Q: The target is the Transcription regulator PadR N-terminal domain-containing protein from Chloroflexota, and the binder is a 68-residue minibinder. Both the structures and the verdicts on binding are computed by structure prediction, not measured.
Target sequence: MEGISVSETRLATLSLLRHGPLHGYEIKKTLERECIDMWSAIPLATLYNELNKMTREGFIEKAGIQVESGRARSMFEITERGRSAFVEMVREAWLVNQPVPIPLFIAVAALDVLPQDELVGLIRRRIRIVEKQCDIVEPQDENGHVRDGPFLGVRAVTDRFRAHLEAELGWLQGLLERVENGET
Starting binder, the first parent: SDYDPDELNITDAKFLAIYHFALHMVYFFLYLAAKKAGDKAAKLLKKNHDKELKRFVKYYKKYKELAQ

Co-folded model of the target and the binder:
């Protein structure tokens, strides 16, 4: 889980800087305002260390220093090497598999730890949770029309959530049947 | 909003936060690209970005409250 956060910091920073130079403080404020630091585990306390690393690696460069409010502030600019690195990171993002949660692996490997009736109950409860989540991502308005707009990237997010939930539901339903039938 | 936060359990609040965060992130980066390019879609992308960010903040606050 923690290994993903290093790549996310670089990806987010380069994604901002590809649109023009920014002060380090502007990068920090943008990540805060967009709440990117809340979910993606980008530790803002280490943002400046990462900016310094990317500078040494040649992905970004200092474009100037200005003093504002009594503090010297570095302006950062993406380099051509940085633009190439961003494109490679986008290619890799398409090819990297998401890790499967370790607690679920352990739970499935230890099916005998719970009495059958309790295991059936937990599986049924998880099915109900997934069914509700399917309803949440249903692309409907009050008239059943799609509401995600014309942008493929936005629809792709909802479609991906839905595809994963449907696969999870199918897997749980199959598991439930096998557990109920005693593995015959 | 689409769902009243005061009627959400912790599981629903967390899922809604995750879902709307994802939508908001895509709108944000599409908006940055559209703004740089002078694309007329930037205004709609910004409007939808603001809406999804507000939804995320609403559900994330409820999730954190329930997780306390």
């Amino acid at each position: 889980m923690e290994g993903i956060s290093v790549s996310e910091t670089r990806l987010a920073t380069l994604s901002l800087l590809r649109h023009g130079p920014l002060h380090g403080y502007e990068i920090k404020k943008t990540l805060e305002r967009e709440c990117i630091d809340m979910w993606s585990a980008i530790p803002l306390a280490t943002l400046y260390n990462e900016l310094n690393k990317m500078t040494r690696e040649g992905f970004i460069e200092k474009a100037g220093i200005q003093v504002e409010s009594g503090r010297a502030r570095s302006m950062f600019e993406i380099t051509e090497r940085g633009r190439s690195a961003f494109v490679e990171m986008v290619r890799e993002a398409w090819l990297v598999n998401q890790p499967v949660p370790i607690p679920l692996f352990i739970a499935v490997a230890a099916l005998d730890v719970l009495p059958q009736d309790e295991l059936v109950g937990l599986i049924r409860r998880r099915i109900r949770i997934v069914e509700k989540q399917c309803d949440i991502v249903e692309p409907q308005d009050e008239n059943g029309h799609v509401r995600d707009g014309p942008f493929l990237g936005v629809r792709a997010v909802t479609d991906r959530f839905r595809a994963h939930l449907e696969a999870e539901l199918g897997w749980l339903q199959g598991l439930l049947e096998r557990v109920e039938n005693g593995e015959t | 909003s689409d769902y009243d936060p005061d009627e959400l359990n912790i599981t629903d609040a967390k899922f809604l936060a995750i879902y709307h965060f994802a939508l908001h992130m895509v709108y944000f980066f599409l908006y940055l690209a559209a703004k740089k390019a002078g694309d007329k879609a930037a205004k709609l992308l910004k409007k939808n970005h603001d809406k999804e960010l507000k939804r995320f903040v609403k559900y994330y606050k409820k999730y954190k409250e329930l997780a306390q």
The first variant carries Y3F, in the N-terminal loop, and F15L, in helix 1. What do those residues touch, and how does it fare?

A: In the parent, Y3 lies against target I136, and F15 fills a greasy patch made by target Q133, I136, V137, F161 and L165. The variant scores below the parent, which stays. The model no longer places the complex with confidence, so there are no new contacts to read. Leucine is smaller than phenylalanine and may fill that patch less well, but the two mutations are not separated.

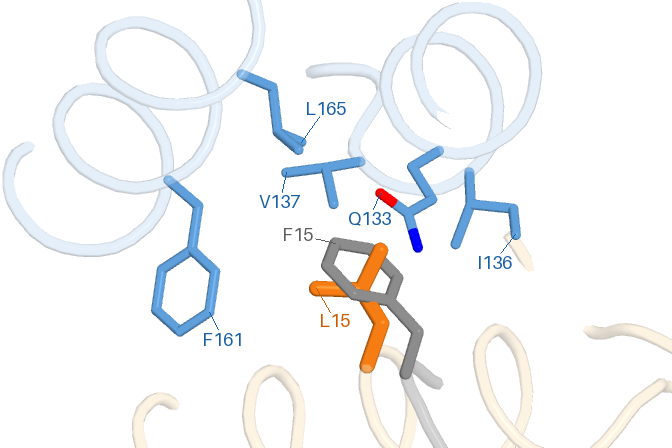
F15L in close-up, with the old side chain gray, the new one orange and target residues Q133, I136, V137, F161 and L165 blue. These views use one predicted model apiece and draw its polar contacts as dashes; the description keeps to bonds found in a majority of the models.

Q: Next, two helix 1 mutations: Y to Q at position 19 and F to Y at position 21. What is at stake there?

A: Y19 rests on target V137 and F161 and hydrogen-bonds to target T158. F21 sits against target C35, I36 and W39. Predicted affinity decreases, and again no reliable pose emerges. Both changes bring polarity to largely hydrophobic surroundings, a plausible cause, though either could be responsible. The parent is unchanged.

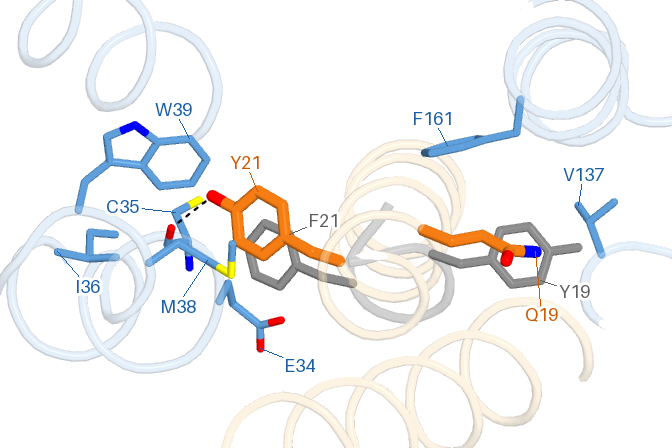
F21Y and Y19Q in close-up, with target residues E34, C35, I36, M38, W39, V137 and F161.

Q: What about F29N in helix 1 with L45A in helix 2? F29 touches target S15, and L45 touches target F151.

A: This pair is predicted to be harmless, no better and no worse, so the parent stays. N29 hydrogen-bonds to target H19, while A45 hardly reaches F151. The binder also shifts in the model, gaining some contacts and losing others, including Y19's hydrogen bond to T158. Gains and losses may simply offset each other.

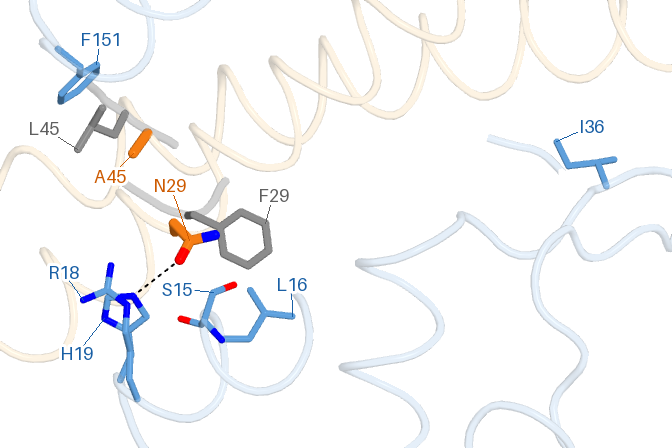
F29N and L45A in close-up, with target residues S15, L16, R18, H19, I36 and F151.

Q: Now two larger side chains in helix 1: A22F and L32F. Does the added bulk matter?

A: A22 lies against target F161, and L32 against target H19. The modelled interaction is about as strong as before, and the parent is kept. F22 still meets F161, and F32 spreads over target L16, H19 and L22. The extra contact earns no visible gain, and the contacts do not say why.

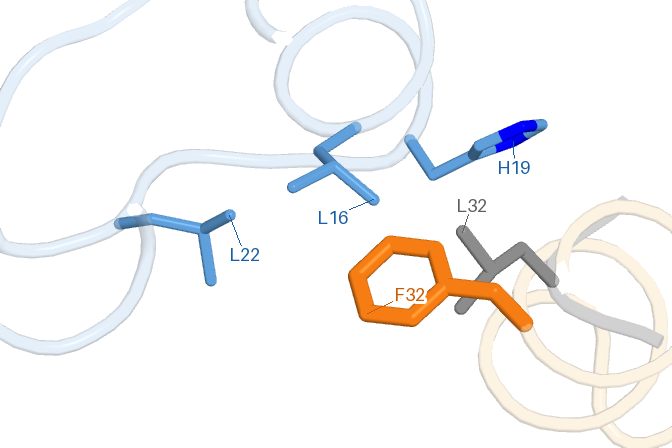
L32F in close-up, with target residues L16, H19 and L22.

Q: M25F and L30E come next, both in helix 1. M25 touches target I36, while L30 only grazes target F151 and V154.

A: Binding is predicted to hold level, so the parent remains. F25 keeps the contact with I36, and E30 hydrogen-bonds to the backbone of target G153. Elsewhere, Y19 loses its bond to T158 and L23 its contact with target V157, which may cancel the benefit.

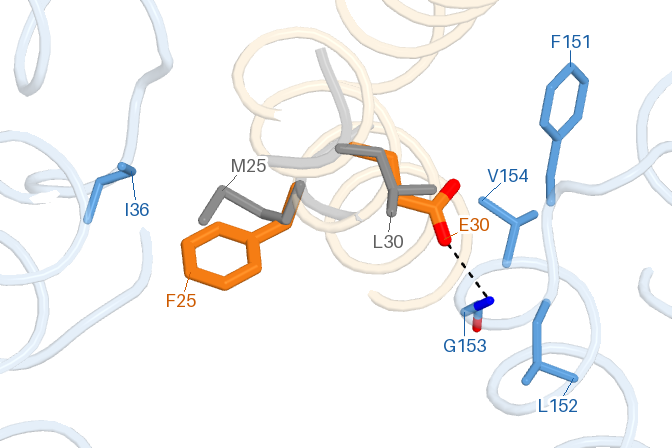
L30E and M25F in close-up, with target residues I36, F151, L152, G153 and V154.

Q: And a bigger aromatic at the same spot, M25W, together with L32T?

A: The starting points are M25 on target I36 and L32 on target H19. The variant scores level with the parent, which is not replaced. W25 moves to target C35, and the short T32 scarcely meets H19. Position 25 seems to accept different bulky hydrophobic residues, at least in these pairings.

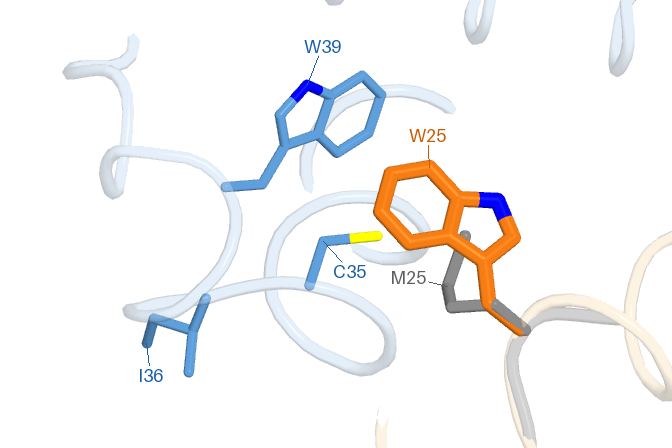
M25W in close-up, with target residues C35, I36 and W39.

Q: Position 21 returns, this time as F to L, with L45Y in helix 2. What happens?

A: F21 holds target C35, I36 and W39, and L45 rests on target F151. The pair is predicted to be harmful, and the parent stays. The complex is not modelled confidently, so contacts offer no explanation. Leucine lacks the flat aromatic ring of phenylalanine, which may count here, but L45Y could equally be at fault.

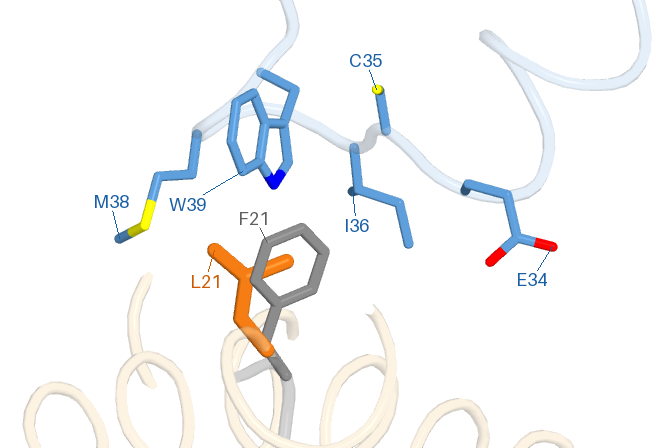
F21L in close-up, with target residues E34, C35, I36, M38 and W39.

Q: The next variant has H24R and L32Y, both in helix 1. H24 already hydrogen-bonds to target E34, through its side chain and its backbone, and L32 touches target H19.

A: Predicted affinity increases, and this variant becomes the parent. R24 forms a salt bridge with E34 and hydrogen-bonds to the backbone of target R33 and E34. Y32 covers both L16 and H19 of the target. Arginine's positive charge suits the acidic E34, a likely contributor, though Y32 may share the credit.

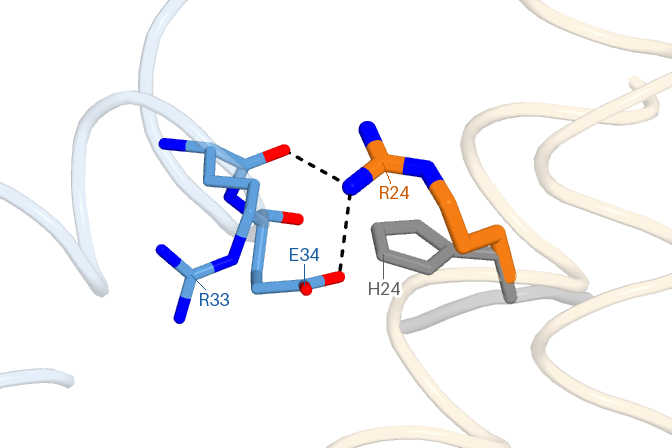
H24R in close-up, with target residues R33 and E34.

Q: On that new parent, consider K36N, late in helix 1, and F56Y, in helix 2. What do they replace?

A: K36 lies against target H19, and F56 against target M38. The modelled interaction gets stronger, so both mutations are carried forward. N36 still touches H19, while Y56 now sits by target D37. Tyrosine's hydroxyl is probably more at ease beside a charged residue than a bare phenyl ring, but the two changes are not tested apart.

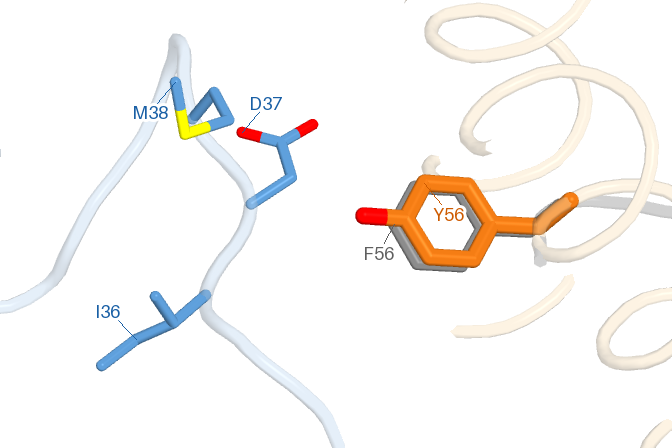
F56Y in close-up, with target residues I36, D37 and M38.

Q: Four mutations arrive together: N9D in the loop, Y27L in helix 1, and E52R and L53H in helix 2. Which of these positions touch the target?

A: Only Y27 does so steadily, resting on target V154 and hydrogen-bonding to the backbone of target D148. The variant scores above the parent and replaces it. L27 keeps V154 but gives up the hydrogen bond. R52 forms a salt bridge with D148, and the unchanged N48 now bonds to that residue's backbone. Opposite charges at R52 and D148 offer a reasonable explanation, though not a proven one. D9 and H53 make no steady contact.

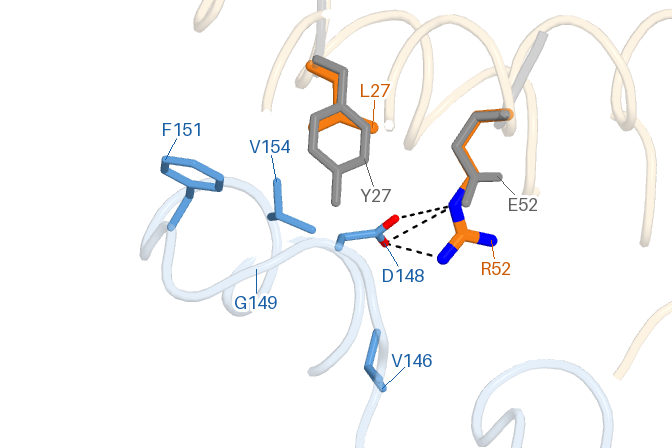
Y27L and E52R in close-up, with target residues V146, D148, G149, F151 and V154.

Q: Another set of four: R24H, Y32L and A33E in helix 1, with R52E in helix 2. Three of these restore starting residues. What do they give up?

A: At stake are R24's salt bridge with target E34, R52's with target D148, and Y32's contact with target L16 and H19. A33 only brushes H19. Predicted affinity falls by a large margin, and the parent stays. H24 keeps just a hydrogen bond to E34's backbone, E52 touches nothing steadily, and L32 retains only H19. E33 does gain a salt bridge with target R18, yet that does not rescue the variant. Losing two charge pairs is the likeliest reason.

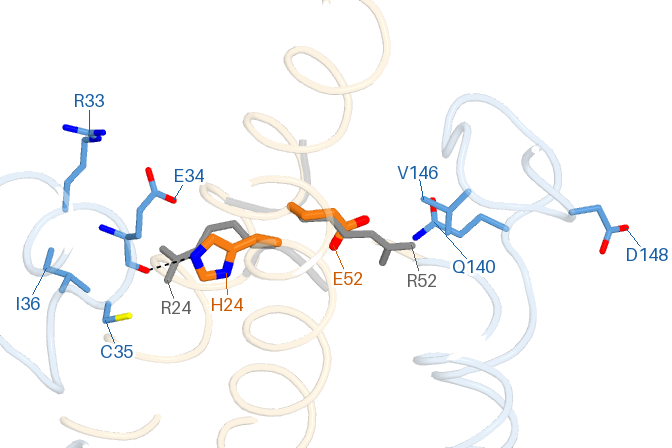
R24H and R52E in close-up, with target residues R33, E34, C35, I36, Q140, V146 and D148.

Q: Y32L appears again, now with F28W, also in helix 1. F28 touches target L16, T30 and E34. Does tryptophan fit?

A: The variant is predicted to diminish binding, and the parent is retained. W28 keeps T30 and E34 but loses L16, whereas L32 still touches both L16 and H19. The larger tryptophan may fit this site less well, but Y32L remains a possible cause.

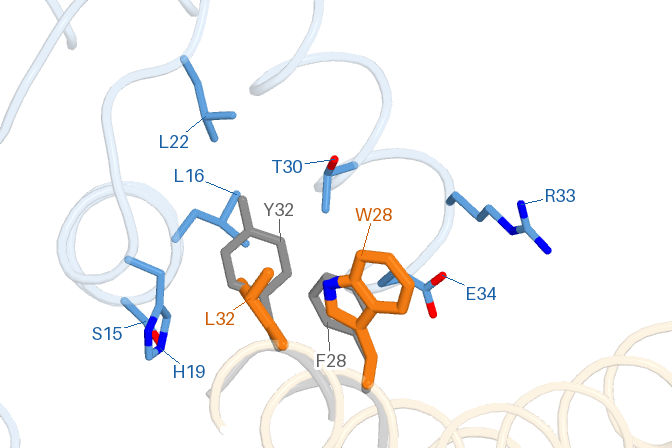
F28W and Y32L in close-up, with target residues S15, L16, H19, L22, T30, R33 and E34.

Q: What follows from D12V and F29L, both in helix 1?

A: D12 pairs with target K132 in a salt bridge, and F29 rests on target A12, S15 and C35. The modelled interaction gets weaker, so the parent stands. V12 still touches K132 but cannot pair with its charge, and L29 hardly reaches S15. Either loss could matter, and nothing here separates them.

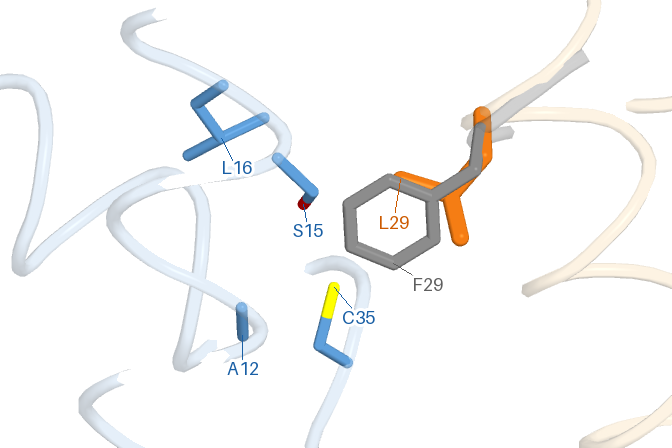
F29L in close-up, with target residues A12, S15, L16 and C35.

Q: The next variant combines Y3Q in the loop, A17E and L23V in helix 1, and L44M in helix 2. What are they touching beforehand?

A: Y3 lies on target I136, L23 on target V157 and L44 on target F151, while A17 just skims target M1. This one scores below the parent, which is kept. Q3 turns to target D135, V23 makes only faint contacts, and M44 holds F151. E17 lands near target D37, where two negative charges should repel. That is one likely problem among several candidates.

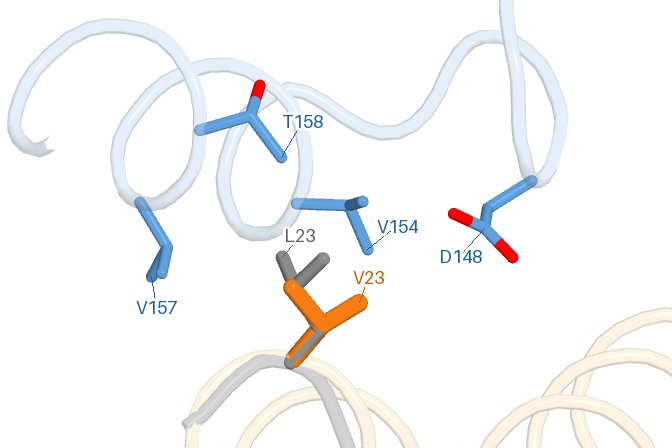
L23V in close-up, with target residues D148, V154, V157 and T158.

Q: And A22P, mid-helix 1, with N48S in helix 2? A22 touches target F161; N48 touches target D148 and hydrogen-bonds to its backbone.

A: Predicted to be harmful, the pair leaves the parent in place. P22 meets V157 and F161 of the target, so contact there is not lacking. S48 still touches D148 but drops the hydrogen bond. Proline generally disrupts a helix, which may explain the result, though N48S could contribute.

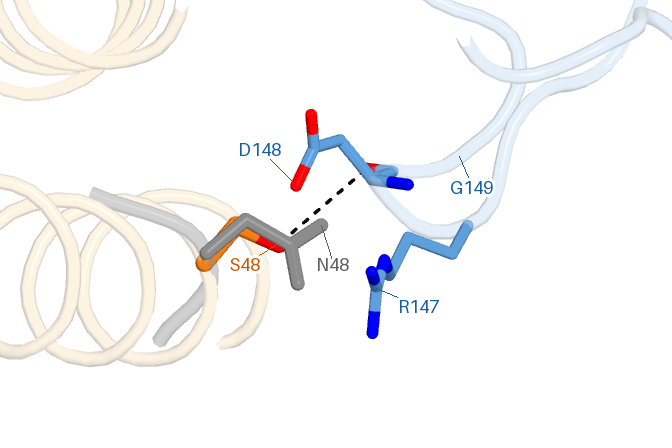
N48S in close-up, with target residues R147, D148 and G149.

Q: Which design is the best overall?

A: It is the variant that brought in N9D, Y27L, E52R and L53H, on top of H24R, L32Y, K36N and F56Y. Its predicted binding is far stronger than the starting design's.
Final sequence: SDYDPDELDITDAKFLAIYHFALRMVLFFLYYAAKNAGDKAAKLLKKNHDKRHKRYVKYYKKYKELAQ

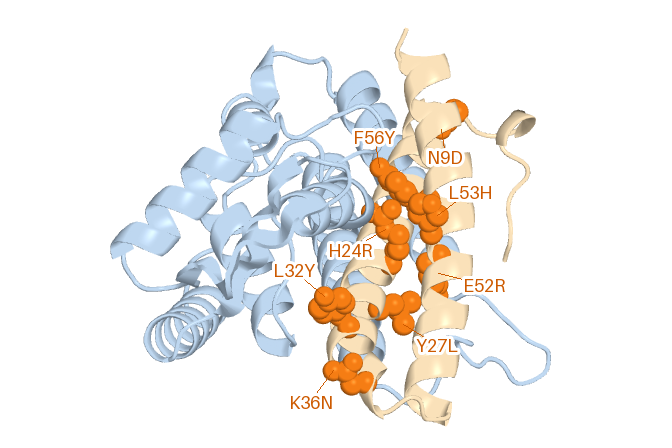
The whole final complex, with the target pale blue, the binder pale orange and the side chains that differ from the start shown as orange spheres.

Q: What, then, does this target want from a binder?

A: The predictions favor a hydrophobic, largely aromatic face on helix 1. F15, Y19, F21 and F28 sit in its core, and every variant that changes one of them scores worse, always with a partner mutation. F29 is less clear: asparagine there is tolerated in one pairing, while leucine appears in a weaker variant. Position 25 accepts methionine, phenylalanine or tryptophan.

Charge should be matched around that face. Arginine at 24 suits target E34, arginine at 52 suits target D148, and aspartate at 12 suits target K132. The first two arrive in improved variants and are lost together in the steepest drop, but never alone. Tyrosine looks favorable at 32 and 56, with the same caution.

What to avoid is acidic side chains near target D37 or D148, and proline within helix 1. Extra bulk is no sure gain: phenylalanine at 22 and 32 adds contact without raising predicted affinity.